Engineer: The target is the regulatory protein TetR from Cyanobacteriota: MENKTALKILDVAQDMVRNRGYSAFSYADIAAEVGIRKASIHYHFASKDDLVRSLVQRYRANMSRDCDWISHYSERLDIRLMQFVGLYRDGLDKKQICLCAMLSADFAVLPEATKEEIQAFFQETETWLTELLQKGESNRLWACRPSAQAEAKGLIALLQGSQLIARSSANPAETFDNIVRPLLAAKFSLQY

The starting binder is a nanobody: QVQLVESGGGLVQAGGSLRLSCAASGFTFSNYINRWYRQAPGKEREWVAAIGRFGSFTYYADSVKGRFTISRDNAKNTVYLQMNSLKPEDTAVYYCNVLVILDATDEEDYWGQGTQVTVSA

This is the structural model for those sequences.
Amino acid sequence: MENKTALKILDVAQDMVRNRGYSAFSYADIAAEVGIRKASIHYHFASKDDLVRSLVQRYRANMSRDCDWISHYSERLDIRLMQFVGLYRDGLDKKQICLCAMLSADFAVLPEATKEEIQAFFQETETWLTELLQKGESNRLWACRPSAQAEAKGLIALLQGSQLIARSSANPAETFDNIVRPLLAAKFSLQY
Amino acid sequence: QVQLVESGGGLVQAGGSLRLSCAASGFTFSNYINRWYRQAPGKEREWVAAIGRFGSFTYYADSVKGRFTISRDNAKNTVYLQMNSLKPEDTAVYYCNVLVILDATDEEDYWGQGTQVTVSA
């Protein structure tokens, strides 16, 4: 009951944050959705800050595992890059975007431990993507200018920014593709 | 509570098709990597297919590539395995799996009870 209830709370809370942000949900909202009392939520997560930190830790670890699967099971580097971009396309039909991007809008009021988790998420993602772009350049698939790290930073910013623009549009997935596809084709010769 | 229930197994002739389903309660499939495994009598459980969070990637064991397709319907919170061109060596109990990762050091596999697939010559 307890561990399984914690998973349901995390799933519901993640959907709320990815849709509404940090400020627009409460334990009462979660309790209603899960079908439990607020006291049961407090048993698992003493405060909203504890809950949100746990959400970021989970999101970060799962992003790392997704990237590990892509590296391990996709031999073609251009496919790896397309699959990474795909991580940012999913959820847009529900107007949901990256958890850490949503929380970054409220960054100043987040507890320090949560800020550190968000920073680690972005750093780990950038490191993984930098290594992929370096490999693609070494294999003559694309050129990184001024560097693989600069390109990785720019691509992550593009994907995050494209999600923000897309979620506010009438057709989020189409809007995302219309921004990202031409730029990926131009820079990395991808067939998106 | 987390519960995984497979269905869709049965007896089929070689060359035939089956579609397995795995329904979840207690959590949302799209937050986790979902997998299918199988176990033939007297053999170790082996990985068959995986689908990433949000459906971002799919991967297959070499023995099933081109014949099996994993997919997910997020609205129904259900994962599927479409099995085409079935062979007698595909005979096994098929298990749904969810890899739940809570942080860098805390992960756990969740398993369904399995569904029998029998492919006759």

With each chain numbered sequentially, what does the site look like?

Analyst: It is mostly helical. The nanobody's CDR1 meets target D11, Q14 and R58, while CDR3 lies along target L7 and R58 to R65. CDR2 reaches target D66, L87 and D90, and joins CDR1 and the framework around target W69. All structures and binding effects here come from computation, not measurement.

Engineer: So if I introduce R53A into the binder, does binding go down?

Analyst: Yes, predicted binding drops sharply. In CDR2, R53 rests against target N62 and D66 and forms a salt bridge with D66. Alanine offers neither that reach nor that charge, and the variant has no reliable pose. Losing these contacts with nothing to compensate may be the cause.

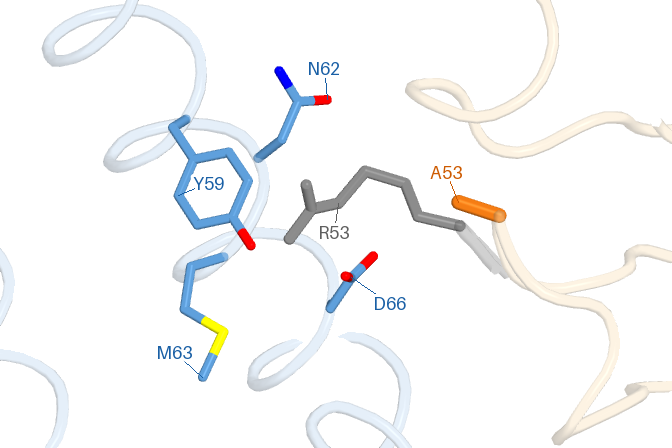
R53A is overlaid on the earlier pose near target N62 and D66, with the old side chain gray, the new one orange and target residues blue. In every panel, a dashed line is a polar contact in that particular model; only those that persist from model to model count as bonds in the text.

Engineer: Should I expect G55F with S56N to boost binding?

Analyst: No, expect a decline. In CDR2, G55 only grazes target D90, and phenylalanine there reaches target R89. But N56 gives up serine's contact with target L87, and binder R53 stops packing against D66. The loop may fit the larger side chains poorly.

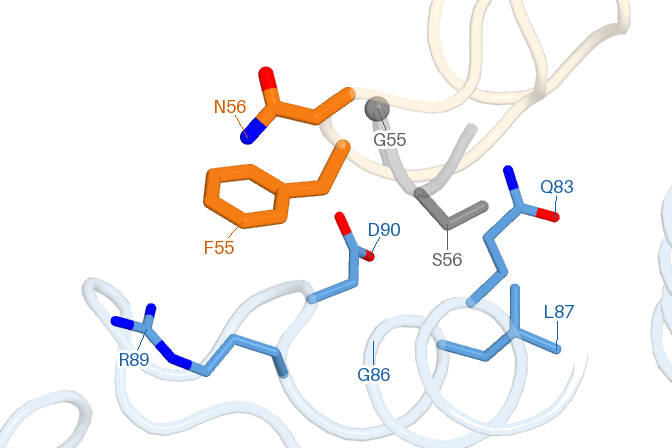
G55F and S56N are shown with target L87, R89 and D90.

Engineer: Where does the L99N variant land relative to the working design?

Analyst: Far below it in the predictions, with no dependable pose. L99 in CDR3 hardly meets target R65, so direct contacts don't explain this. The nonpolar leucine may support the binder's own loop.

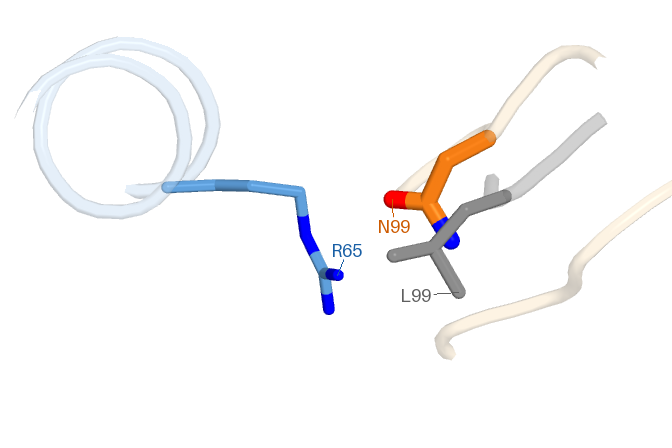
L99N is shown with target R65.

Engineer: If I combine R35Y, F54I and L102A, does binding go down?

Analyst: Yes, steeply in the predictions, and the pose becomes uncertain. Originally, R35 in CDR1 leans on target W69, F54 in CDR2 on target R18 and D90, and L102 in CDR3 makes a backbone hydrogen bond with target R58. Three contact points change together, so none can be singled out.

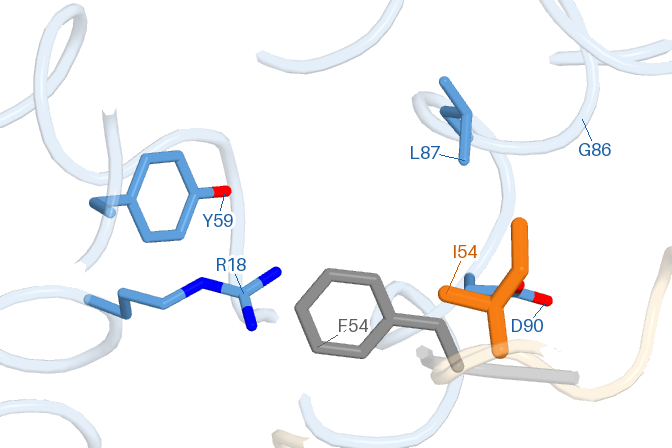
F54I is overlaid on the earlier pose near target R18, L87 and D90.

Engineer: Should I expect a boost from G26R, F27M and L102A?

Analyst: No, expect a large decline, with no convincing placement on the target. In CDR1, G26 just brushes target K4 and K8, and F27 skims target D11. Arginine near two lysines could be repelled. Alanine keeps the backbone that L102 uses to bond with target R58, but might hold it less well. Neither idea is tested alone.

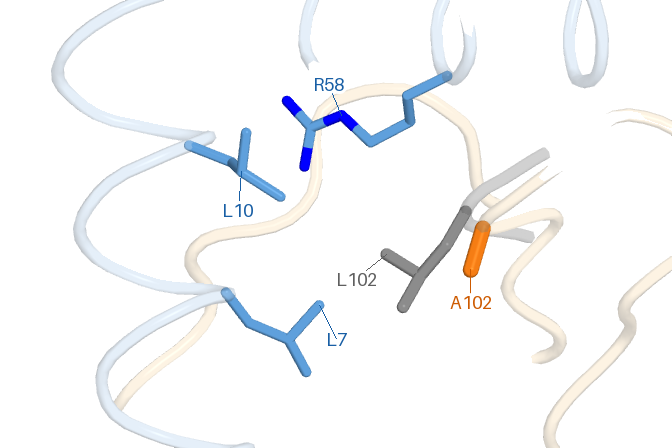
L102A is overlaid on the earlier pose beside target L7, L10 and R58.

Engineer: Where does G26Y with R53F and F54V land?

Analyst: On par in predicted binding, so the working design stays. Y26 now lies against target K4. F53 loses the salt bridge but covers target Y59, N62, M63 and D66. V54 leaves target R18 for L87 while keeping D90, and both new CDR2 residues make backbone hydrogen bonds to D66. These contacts may make up for the salt bridge, which is dispensable in this combination.

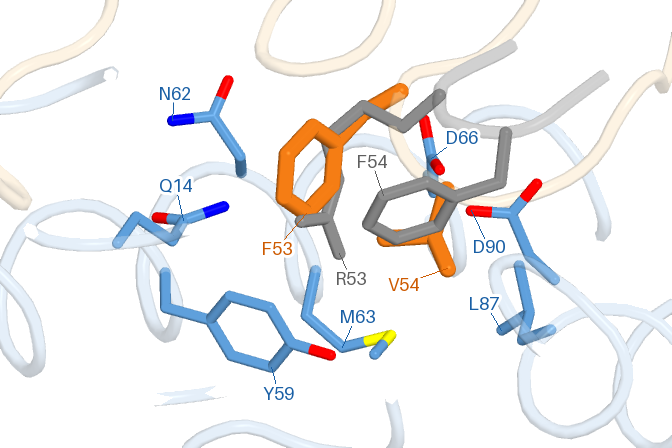
R53F and F54V are shown with target Y59, N62, M63, D66, L87 and D90.

Engineer: So if I introduce Y32K, S56V and F57Y, does binding go down?

Analyst: Yes, a large drop is predicted. In CDR1, Y32 hydrogen-bonds to target D11 and R58. Lysine makes a salt bridge with D11 and touches target L7, but loses R58. V56 lets go of target L87. In CDR2, Y57 bonds to target M82's backbone but abandons F57's packing against target D66, W69 and I70. The new polar contacts apparently cannot repay these losses.

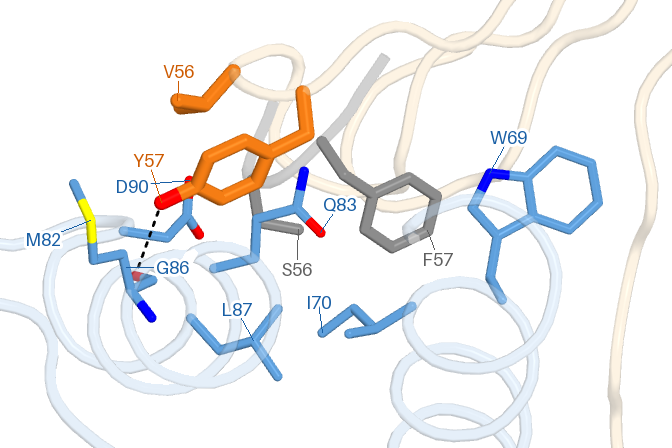
F57Y and S56V are shown with target W69, I70, M82, Q83 and L87.

Engineer: Should I expect I101T to boost binding?

Analyst: No, expect a steep decline. I101 in CDR3 sits against target A61, N62 and R65, with a backbone hydrogen bond to N62. Threonine keeps only the A61 contact. Its hydroxyl probably suits this spot less well than a hydrocarbon does.

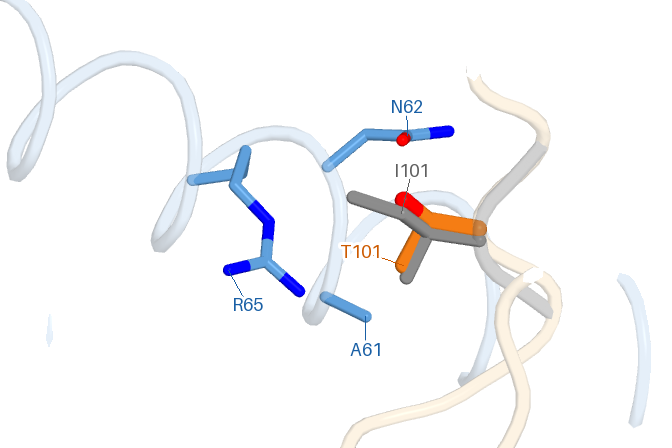
I101T is shown with target A61, N62 and R65.

Engineer: Where does the variant with Y32D, F54L and Y59E land?

Analyst: Far lower by prediction, without a trustworthy pose. The binder's Y59, in CDR2, normally packs against target W69 and Y73 and hydrogen-bonds to target S74 and Q83. Glutamate has no ring to offer there, D32 could repel target D11, and L54 removes the ring beside target R18 and D90. Any of these could contribute.

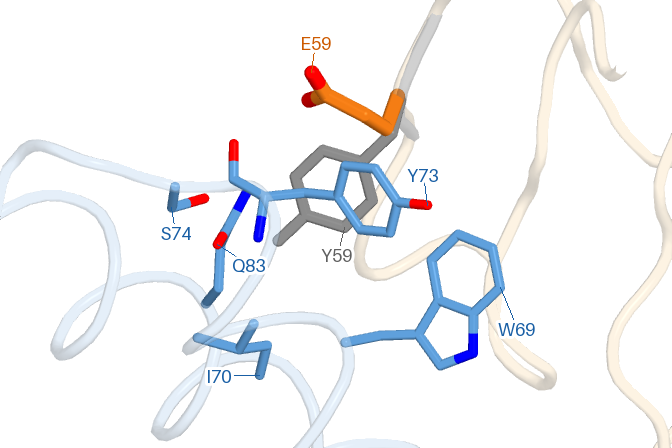
Binder Y59E is overlaid on the earlier pose near target W69, Y73, S74 and Q83.

Engineer: If I introduce F27T, A50D and L99E, does binding go down?

Analyst: Yes, modelled binding falls heavily, and no clear pose emerges. A50 in CDR2 touches target W69, where burying an aspartate would probably be costly. F27 and L99 have only marginal contacts, with target D11 and R65, though position 99 again loses its nonpolar side chain.

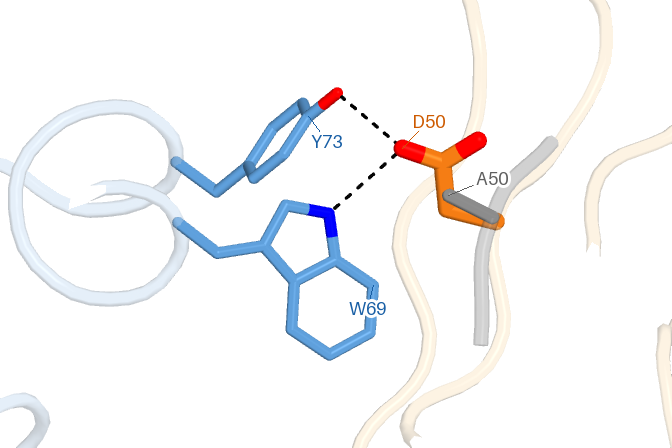
A50D is shown with target W69 and Y73.

Engineer: Should I expect F54Y with Y59R to help?

Analyst: No, expect weaker binding. Y54 trades target R18 for L87 and keeps D90. R59 still touches target W69 but loses Y73 and both hydrogen bonds. Binder R35 and W47 also lose contact with W69 and Y73, respectively. Looser packing around these target rings may outweigh a few gains near the target's N-terminus.

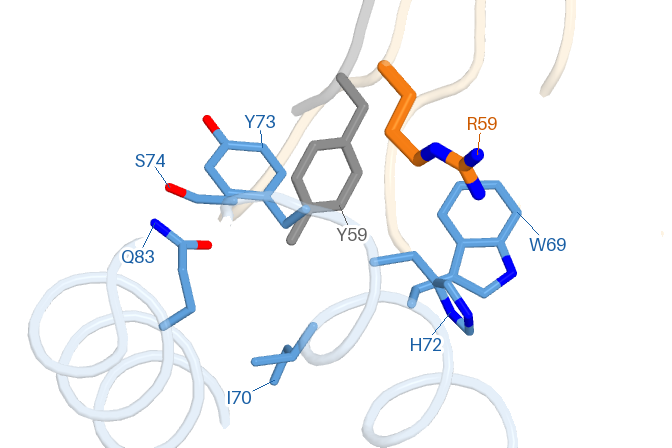
Binder Y59R is shown with target W69, Y73, S74 and Q83.

Engineer: Where does I101V land?

Analyst: Above the working design in predicted binding, and it takes over that role. Valine keeps isoleucine's contacts with target A61, N62 and R65, including the backbone bond, and binder T28 gains a hydrogen bond to target D11. The local contacts don't explain the gain. Still, valine and threonine are similar in shape, so their contrast suggests that this position favors a nonpolar side chain.

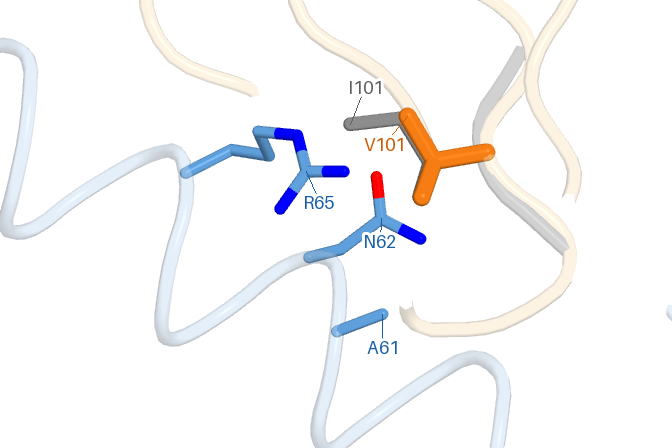
I101V is shown with target A61, N62 and R65.

Engineer: So if I add R53A, S56G and A104T, does binding go down?

Analyst: No, predicted binding goes up, and all three carry forward. A53 replaces the salt bridge with a backbone hydrogen bond to target D66. G56 gives up contact with target G86 and L87, while T104 in CDR3 only grazes target A61. Meanwhile, binder F54 gains packing against target N62 and M63 and its own backbone bond to D66.

R53A alone was strongly unfavorable on the starting design, so context matters. Glycine may let CDR2 settle with F54 filling space that arginine vacates, but no mutation can take sole credit.

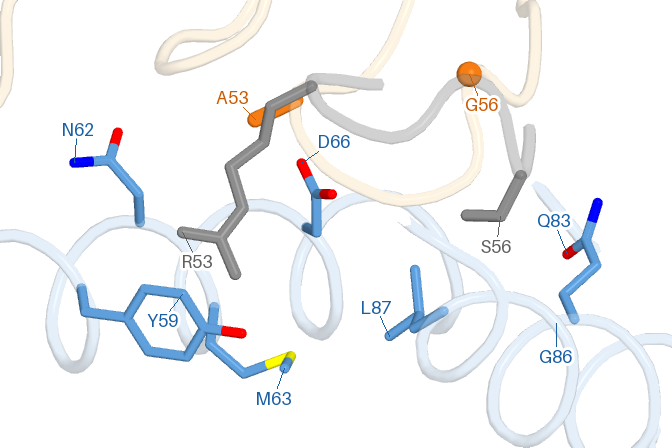
R53A and S56G are shown with target N62, M63, D66, G86 and L87.

Engineer: Should I expect F54L to boost binding now?

Analyst: No, expect a large decline. F54 now spans target Y59, N62, M63, D66, L87 and D90. Leucine retains the backbone bond but packs against only Y59 and M63, and binder V101 loses its bond to N62. In this loop arrangement, the broad ring seems to fill the site much better.

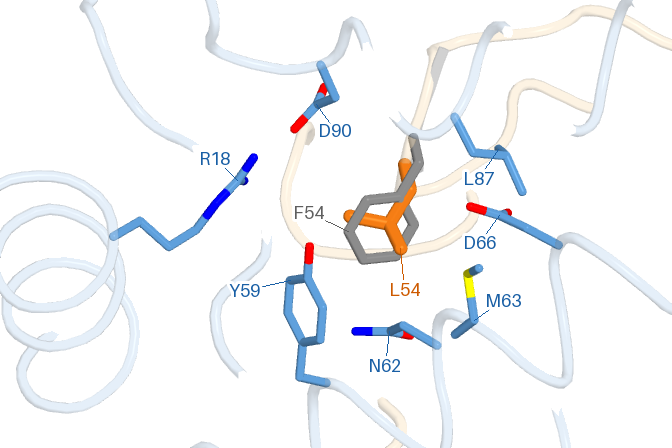
F54L is shown with target Y59, N62, M63, D66, L87 and D90.

Engineer: Where does F54W with Y59F and Y110F land?

Analyst: Far below the working design, as modelled. Of F54's contacts, tryptophan keeps only target D90, suggesting that it is too bulky. F59 preserves packing against target W69 and Y73 and adds Q83, while position 110 in CDR3 stays peripheral. Position 54 is the likeliest cause, though it isn't isolated.

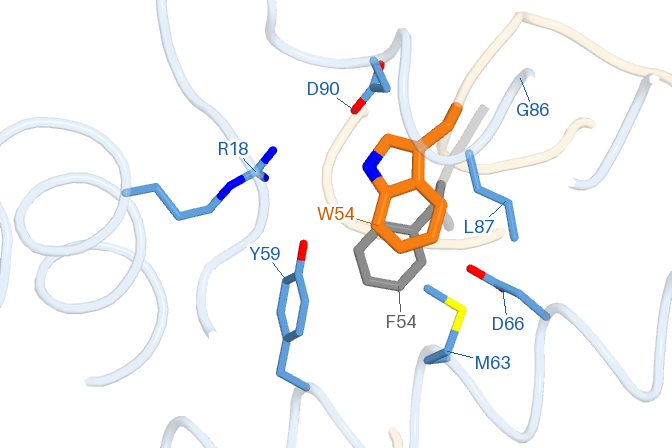
F54W is shown with target Y59, M63, D66, L87 and D90.

Engineer: If I introduce G52S, F54W and V101A, does binding go down?

Analyst: Yes, a severe drop is predicted, and the pose is unresolved. G52 in CDR2 has only slight contact with target D66. Tryptophan again replaces the well-seated F54, and alanine trims the side chain beside target A61 and N62. Serine's own effect cannot be separated from theirs.

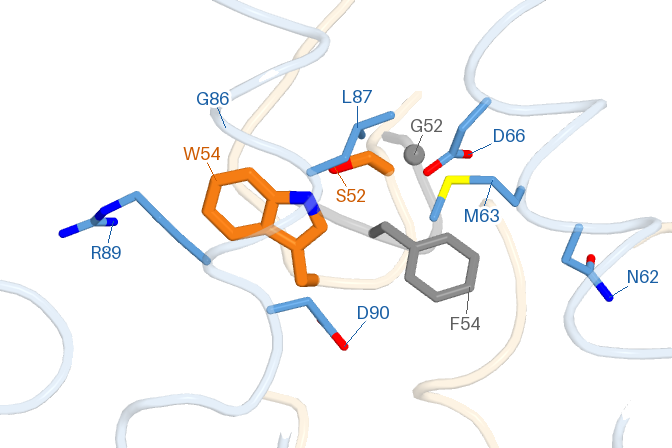
F54W and G52S are overlaid on the earlier pose near target N62, M63, D66 and D90.

Engineer: Should I expect F29L with G52L to boost binding?

Analyst: Yes, a boost is likely, and this becomes the working design. Position 29 in CDR1 has no lasting target contact before or after. L52, however, packs against target D66, W69 and I70, where glycine left room, and binder Y59 regains its hydrogen bond to target Q83. Filling that largely nonpolar gap is the plausible reason, although F29L could help indirectly.

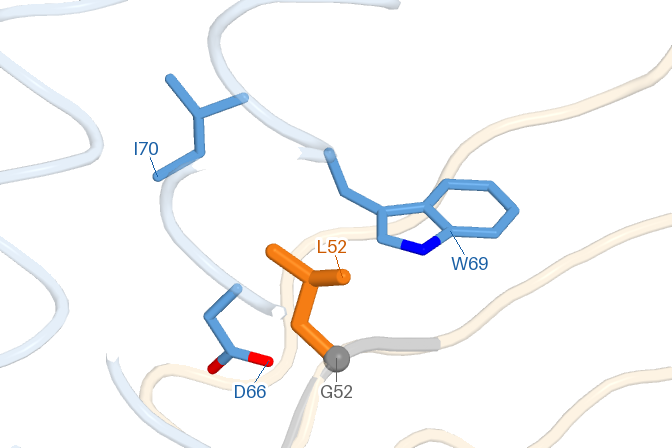
G52L is shown with target D66, W69 and I70.

Engineer: Where does T104Y with E108H land?

Analyst: On par in the predictions, so neither is kept. Threonine scarcely reaches the target, whereas Y104 lies against target R60, A61, S64 and E124 and hydrogen-bonds to E124. Further along CDR3, H108 loses glutamate's contact with target M1. The effects may cancel, or both may be small.

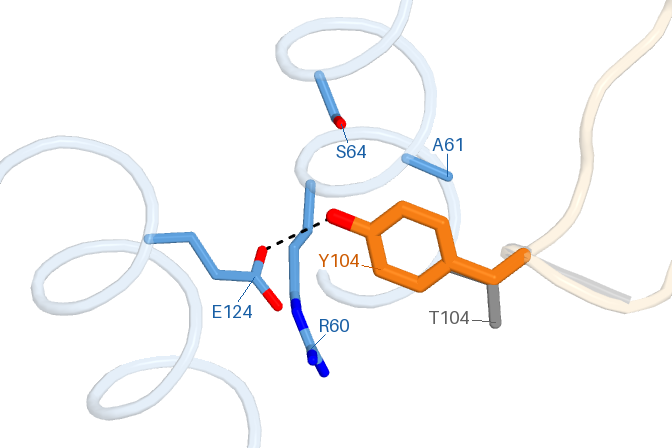
T104Y is shown with target R60, A61, S64 and E124.

Engineer: Which design comes out best overall?

Analyst: The one carrying F29L, G52L, R53A, S56G, I101V and A104T: QVQLVESGGGLVQAGGSLRLSCAASGFTLSNYINRWYRQAPGKEREWVAAILAFGGFTYYADSVKGRFTISRDNAKNTVYLQMNSLKPEDTAVYYCNVLVVLDTTDEEDYWGQGTQVTVSA

It is predicted to bind far better than the start, with a confidently modelled interface.

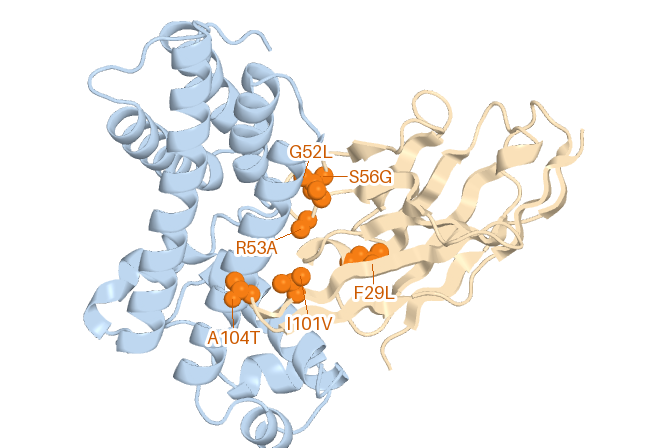
The final complex shows the target in pale blue, the binder in pale orange and the changed side chains as orange spheres.

Engineer: What does this target want from a binder?

Analyst: The predictions favor close packing around target W69 and Y73, supplied by binder I33, R35, W47, A50, L52 and Y59. They favor phenylalanine at binder 54, between target M63 and L87, alongside small residues at 53 and 56 and backbone hydrogen bonds to target D66. Binder F57 covers target Q83 to L87.

In CDR1, the favored design keeps T28, N31 and Y32 for hydrogen bonds to target D11, Q14 and R58. In CDR3, it has nonpolar L99 and V101, backbone bonds from V101 to target N62 and from L102 to target R58, and a salt bridge from E107 to target R65.

The predictions argue against polar replacements at binder 99 and 101, leucine at 54, and removing R53 with no accompanying change. Less certainly, since these come only in combinations, they disfavor tryptophan at 54 and charges at 32, 50 and 59.